A minibinder against a DUF2262 domain

The starting design is an 82-residue minibinder that lays its third helix across the strands of a DUF2262 domain-containing protein from Verrucomicrobiaceae. Every structure and binding verdict here is a prediction from modelling, and none is measured.

Target: MWPFRKKPVLPPPPDVIMGDDWAKYSTTLEEWEFELDGTEFTLSGREFDPQAFEWARTALVDMRRLLPEIDREVLKNLDGDSCDVSTRELLSVSLDDYASKGEINLAFTGDDSWGDFGVNVILAGGKIVDAYGGD

Starting design: SLANPSPAYRELVRQLDELLAKYADDQQLIYELFADLYDENKGKLSKEERREIRKMIPKLMERAYKANGGKFNGKRRGRRRR

In silico complex, binder last:
């Protein structure tokens, strides 16, 4: 009869608000989520690093400068033969490896024609350093 | 976010919580199992609900990528078969 729960459910940490910057914790994915200029950013773990707001600002500059290269990389990693490429969109940017490696991970998907397919593009040092697609 | 999630959507999120807890040592398996659950149940979801679930999958892919030493094994998923 001893409990079948693998671990206790912890309440979410409170929101982090710094001026116009506002991060909320997602219990399901165990990550912080915030938006900057219409782009969603994520940071895994219960502890939020407030520098993530500045990391996101830097990330947007790099992403905007590299837009053509990023778009080509997304198209190159489409393994699905039925994905409507015109509906591709950036869903989120992960900052999980920014502090340790200077990396950001851009997650792309699209409409229902994409199914559960997505493409991730990784930037570091102002360059694309990897990309991969699910199937 | 969803204003009134369906029972099917709530069940998928509950199942994701279970996968994350049960298979914490195997991020590739969590991704594969949840992608299969979504594919099996997407017909019960609204378009808005499908989009919300698809937002979760890239995080699972990232976790699998990192667990594999910086390489994503999308081809394992292609072994589901037919």
């Amino acid at each position: 009869m001893w409990p079948f729960r693998k671990k206790p459910v912890l309440p979410p940490p409170p929101d982090v608000i710094m001026g116009d910057d506002w991060a909320k914790y997602s219990t399901t994915l165990e990550e912080w989520e915030f938006e900057l200029d219409g782009t969603e950013f994520t940071l895994s773990g219960r502890e939020f690093d407030p520098q993530a707001f500045e990391w996101a600002r830097t990330a947007l500059v790099d992403m905007r400068r590299l837009l053509p290269e990023i778009d080509r990389e997304v198209l190159k990693n489409l393994d699905g033969d039925s994905c409507d490429v015109s509906t591709r969109e950036l869903l989120s940017v992960s900052l999980d490896d920014y502090a340790s490696k200077g990396e950001i991970n851009l997650a792309f998907t699209g409409d229902d024609s994409w199914g559960d397919f997505g493409v991730n593009v990784i930037l570091a040092g102002g360059k694309i350093v990897d990309a991969y697609g699910g199937d | 976010s969803l204003a009134n999630p369906s029972p099917a959507y709530r069940e998928l999120v509950r199942q994701l919580d279970e996968l994350l807890a049960k298979y914490a040592d195997d991020q590739q398996l969590i991704y594969e199992l949840f992608a299969d659950l979504y594919d099996e149940n997407k017909g019960k979801l609204s378009k808005e609900e499908r989009r919300e679930i698809r937002k979760m999958i890239p995080k699972l892919m990232e976790r699998a990528y990192k667990a594999n030493g910086g390489k994503f094994n999308g081809k394992r998923r292609g072994r589901r078969r037919r």

Residues are the binder's unless marked as the target's. On helix 3, R51, K59 and K66 meet acidic target side chains, while M61 and Y65 join loop residue F72 around target Y132. Each mutant is made from and compared with the working design, the best so far.

Problem: Would R54L with E62R help or hurt the predicted interaction?

Solution: Hurt. R62 gains a salt bridge to target D96 but gives up a hydrogen bond to target S94, while L54 loses arginine's links to target G110 and D112. Either helix 3 mutation could be responsible.

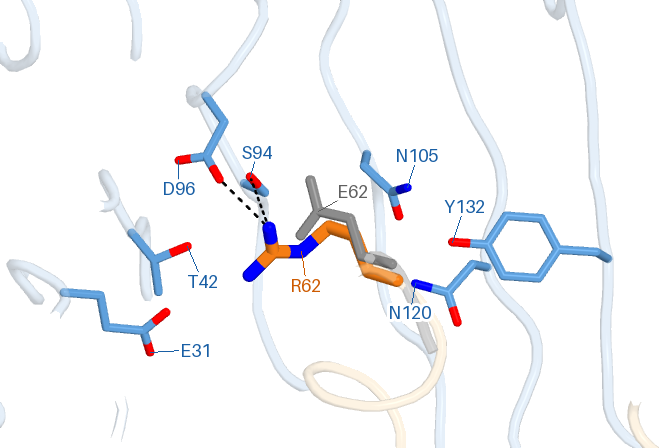
E62R near target S94 and D96, with the old side chain gray, the new orange and target residues blue. Only one of the repeated predictions is pictured each time, with dashes for its possible hydrogen bonds; the text follows the consensus of the predictions, so the two can differ.

Problem: Is the E62L, G70H mutant predicted to bind more strongly?

Solution: No, it appears far weaker. Loop residue H70 bonds to target D97, but leucine cannot keep E62's bond to target S94. K59 again loses its hydrogen bonds to target T42 and S94, suggesting a disturbed polar network.

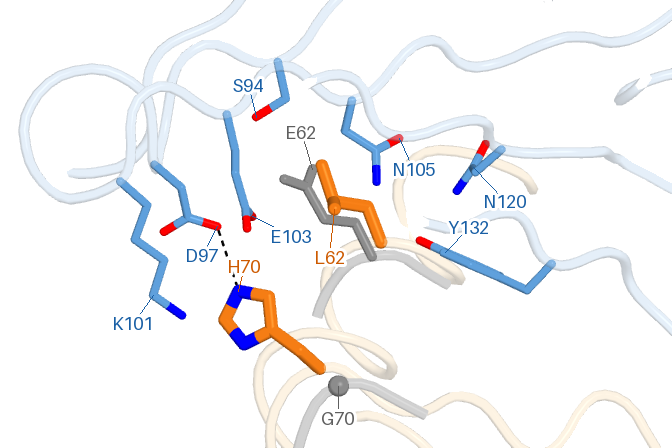
E62L and G70H with target S94, D97 and N105.

Problem: Is D17N with K22R likely to harm binding?

Solution: No, the prediction is neutral. On helix 1, position 17 still only grazes target T28, and R22 finds target F4 without evident benefit.

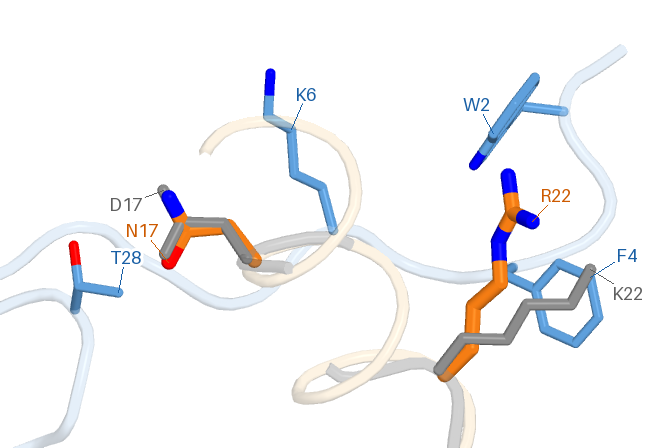
D17N and K22R with target F4 and T28.

Problem: Would R50V with Y65L help or hurt the modelled interaction?

Solution: Hurt, badly. R50 had paired with target D112, and Y65 lay against target I122, D130 and Y132, hydrogen-bonding to the aspartate. Neither replacement can make those polar links, but the mutant cannot be placed reliably, so its contacts are unknown.

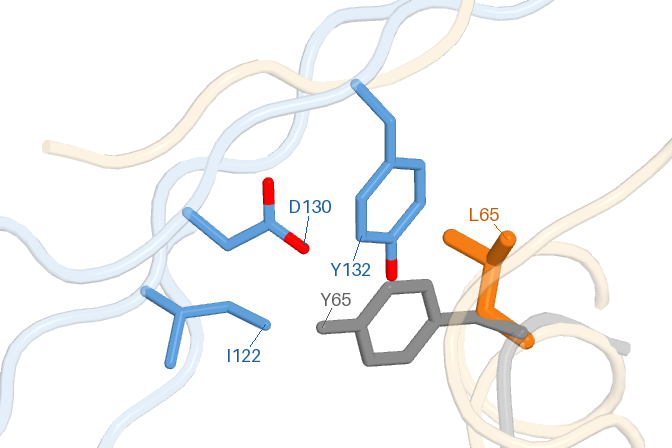
Y65L laid onto the earlier pose, with target I122, D130 and Y132.

Problem: Is the Y31E, Y65K mutant expected to bind more strongly?

Solution: No, it appears far weaker, and its placement is uncertain. Y31 on helix 2 had no lasting target contact, so suspicion falls on losing the Y65 ring, although Y31E could affect the binder's fold.

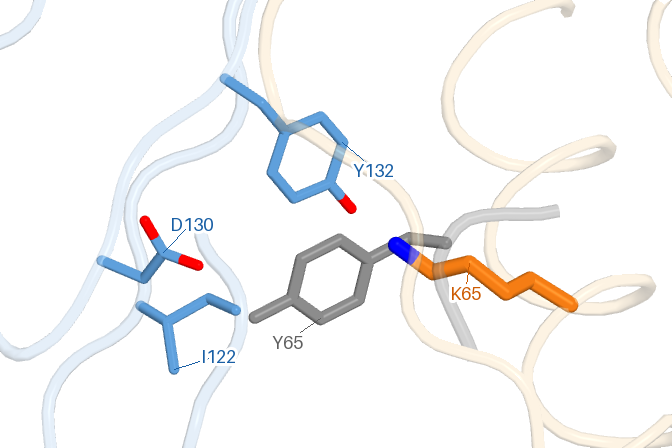
Y65K laid onto the earlier pose, with target I122, D130 and Y132.

Problem: Is E62G with F72Y likely to harm binding?

Solution: Yes, severe harm is predicted. Y72 stays against target Y132, but G62 and K59 both lose hydrogen bonds to the target. Glycine may also loosen the helix.

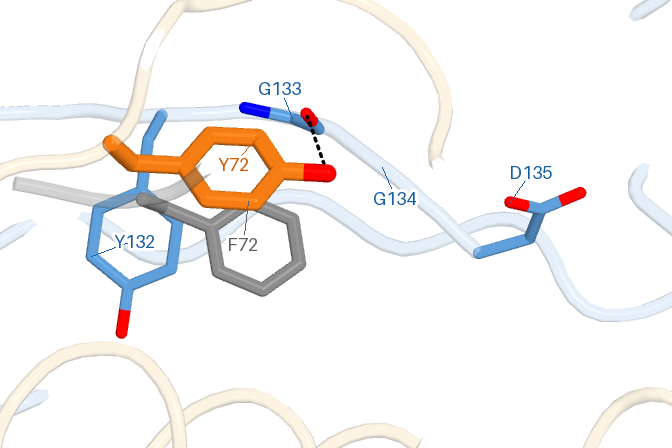
F72Y with target Y132 and G134.

Problem: Would I57Y with Y65W help or hurt predicted binding?

Solution: Neither, really. The binder sits differently: position 57 moves from target D116 to target L29, and W65 rests on target Y132 and G134. A large aromatic at 65 may be tolerable, though the new pose clouds the comparison.

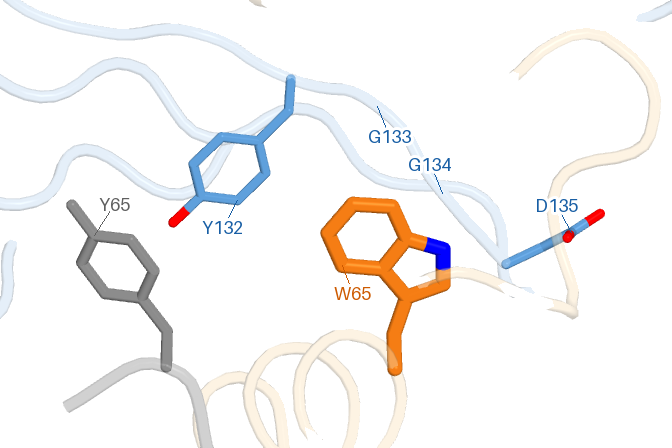
Y65W near target Y132 and G134, with the old binder laid onto the new pose.

Problem: Is the D17R, G74R mutant predicted to bind more strongly?

Solution: No, it appears comparable. R17 gains a hydrogen bond to target T28, while R74 finds no stable partner and helix 3 sheds some packing, perhaps cancelling the gain.

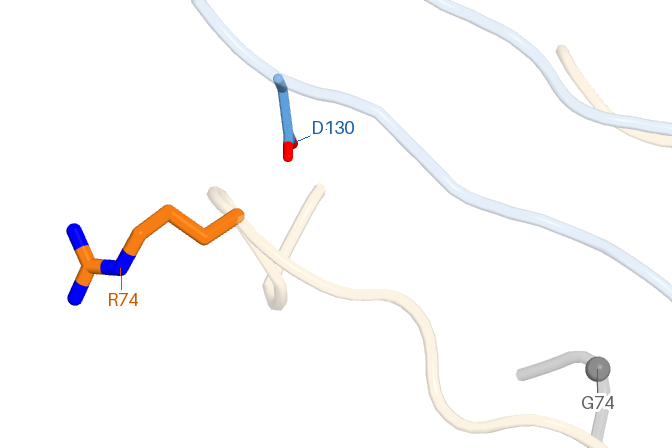
G74R and target D130, with the old binder laid onto the new pose.

Problem: Is A35R with P58Y likely to harm binding?

Solution: No, a benefit is predicted, and this becomes the working design. A35 hardly reached the target, whereas R35 bonds from helix 2 to the backbone of target D135. Y58 keeps proline's contact with target A107, adds packing on target L91 and G118, and bonds to the target backbone from D116 to G118. The pose shifts, sacrificing the salt bridges to target D112. Removing proline may also steady helix 3, but neither mutation can be credited alone.

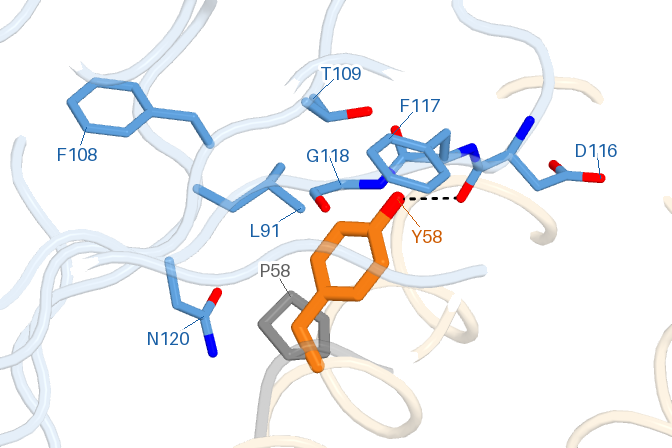
P58Y with target L91, D116, F117 and G118.

Problem: Would K59G with F72W help or hurt the modelled interaction?

Solution: Hurt. Glycine erases K59's salt bridges to target E31 and D96 and its hydrogen bonds to target T42 and S94. W72 adds a bond to the backbone of target G133, probably too little to replace a lysine so well matched to its acidic surroundings.

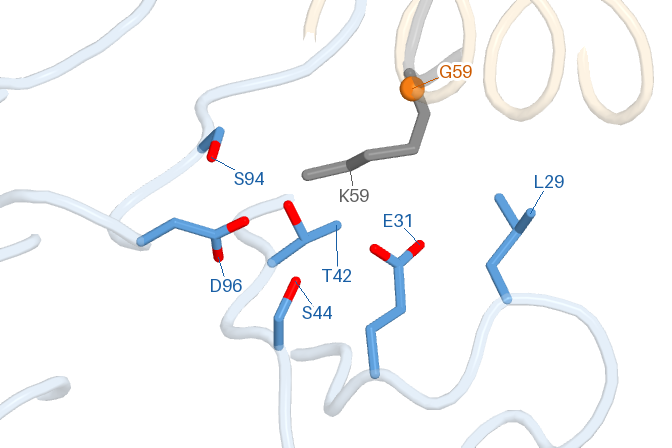
K59G with target E31, T42, S94 and D96.

Problem: Is the L60E, R80Y mutant expected to bind more strongly?

Solution: No, it appears far weaker. L60 only brushed target L29, and position 80 has no settled contact before or after, so direct contacts explain little. Y38 and R54 lose their hold on target D116; perhaps a charge at 60 upsets the binder's own packing.

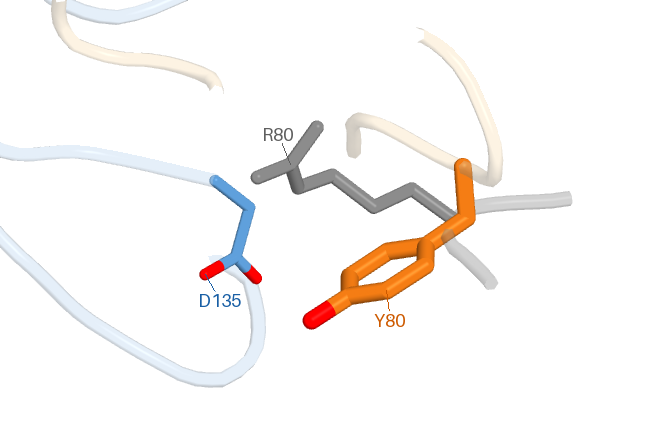
R80Y with target D135.

Problem: Is M61L with F72L likely to harm binding?

Solution: No, it is predicted to be neutral. L61 preserves methionine's packing on target Y132 and G134, while L72 nearly lets go of that tyrosine. The ring at 72 seems dispensable here.

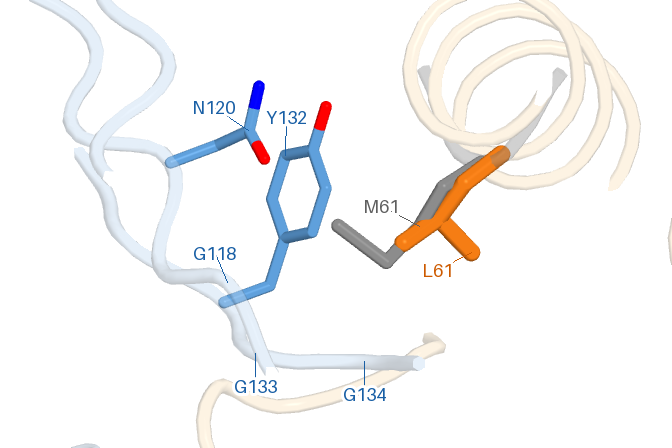
M61L with target N120, Y132 and G134.

Problem: Would L20H with R82N help or hurt predicted binding?

Solution: Neither, really. H20 trades packing on target T28 for a hydrogen bond to its backbone, and the tail's position 82 remains unengaged.

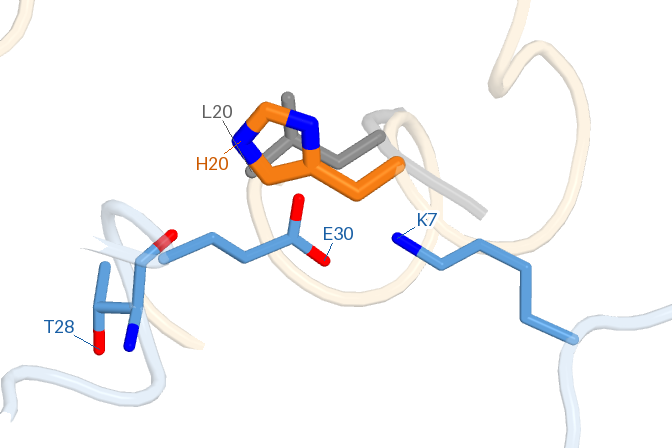
L20H with target T28.

Problem: Is the D17E, G74K mutant predicted to bind more strongly?

Solution: No, it appears comparable. E17 meets target T28 as aspartate did. K74 exchanges glycine's backbone bond with target G133 for a salt bridge to target D79, possibly an even trade.

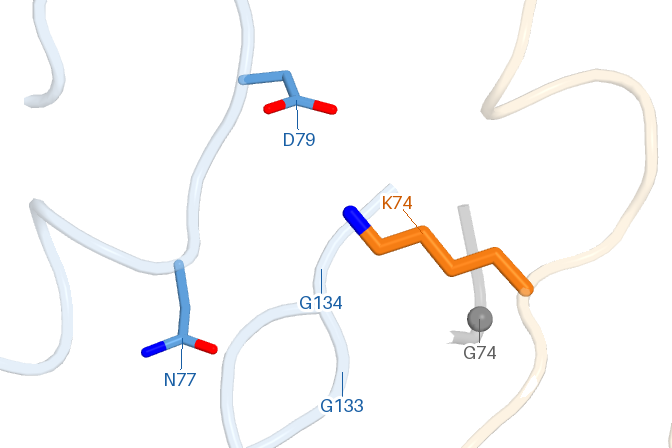
G74K with target D79, G133 and G134.

Problem: Is D17E with Y58M likely to harm binding?

Solution: No, it is predicted to help, and both mutations enter the working design. M58 gives up tyrosine's hydrogen bonds and settles on target A107, G118 and V119. E17 keeps the same contacts and brought no evident gain in the previous mutant, so the likelier cause is flexible, nonpolar methionine fitting this patch of strand.

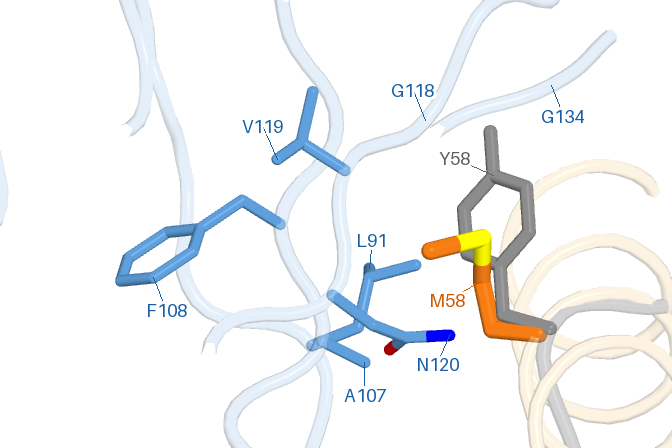
Y58M with target A107, G118 and V119.

Problem: Would K22E with R54K help or hurt the modelled interaction?

Solution: Neither, really. Position 22 stays off the interface, and the shorter K54 drops arginine's hydrogen bond to target T109. New packing by R35 and I57 on target F117 may compensate.

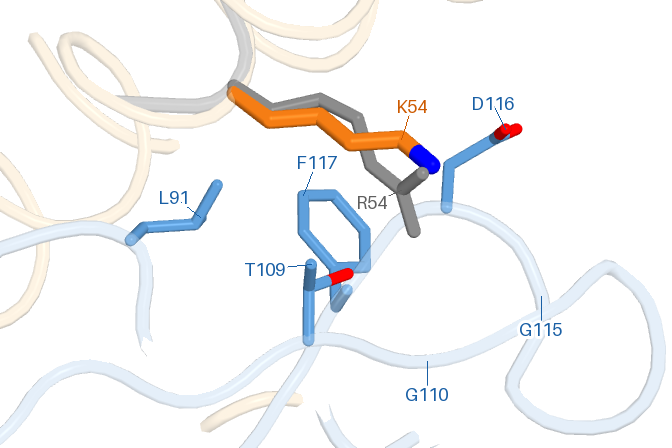
R54K with target L91, T109 and G110.

Problem: Is the E17R, R35L mutant expected to bind more strongly?

Solution: No, it appears similar. Position 17 bonds to target T28 with either charge. L35 still touches target D135 without arginine's hydrogen bond, suggesting that bond matters little.

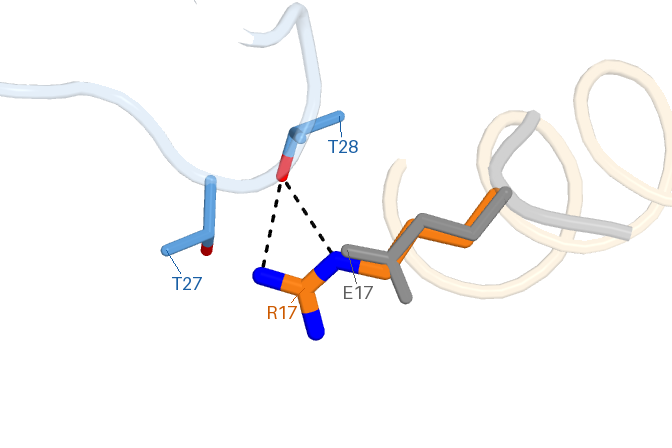
E17R with target T27 and T28.

Problem: Is M58Y with Y65M likely to harm binding?

Solution: Yes, harm is predicted, and the pose shifts. Y58 regains bonds to the target backbone but leaves target A107 and V119. M65 retains target Y132 while losing target I122 and D130. Both mutations may contribute.

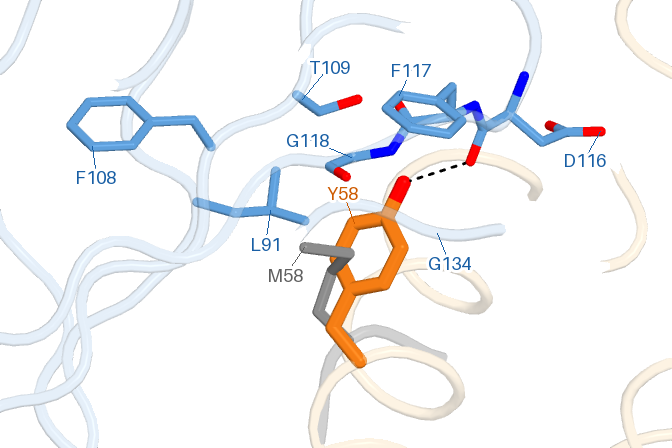
M58Y with target L91, D116, F117 and G118.

Problem: Would S1A with F72Y help or hurt predicted binding?

Solution: Neither, really. Position 1 has no lasting contact, and Y72 lies on target Y132 and G133 as phenylalanine did. This points to E62G as the likely culprit in its earlier pairing with F72Y.

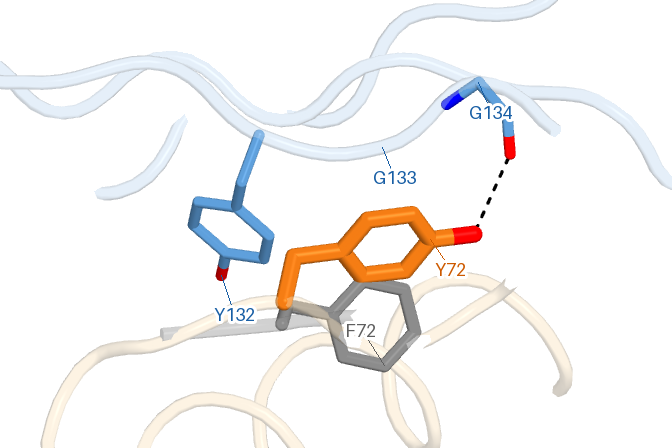
F72Y with target Y132 and G133.

The best design overall carries D17E, A35R and P58M, and is predicted to bind far better than the start, with a confidently modelled interface.

Final design: SLANPSPAYRELVRQLEELLAKYADDQQLIYELFRDLYDENKGKLSKEERREIRKMIMKLMERAYKANGGKFNGKRRGRRRR

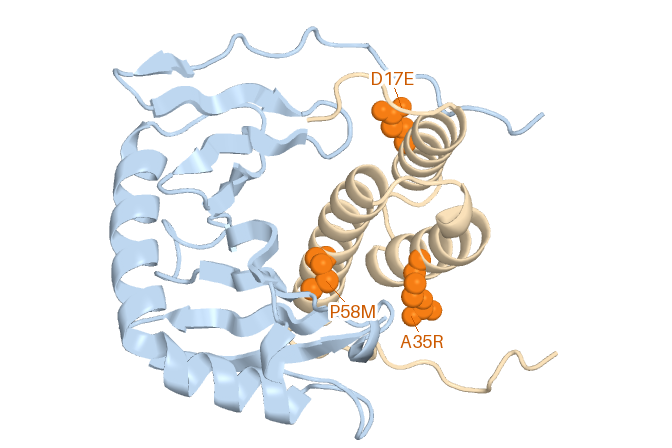
The final complex, with the target pale blue, the binder pale orange and the side chains changed by D17E, A35R and P58M as orange spheres.

What, then, does this target want? The predictions favor an interface carried by helix 3. They prefer methionine at 58, against target A107, G118 and V119, and lysine at 59, between target E31 and D96. They favor keeping glutamate at 62 despite nearby target acids, perhaps because every replacement tried also cost K59 its hydrogen bonds. Around target Y132 they favor a nonpolar side chain at 61 and an aromatic at 65, where tyrosine also bonds to target D130.

Positions 17, 22, 72 and 74 look tolerant, and extra contacts there bring no clear predicted gain. Since the mutations came in pairs, individual blame remains an inference, but the predictions argue against glycine at 59 or 62, an acid in place of L60, and giving up the ring at 65.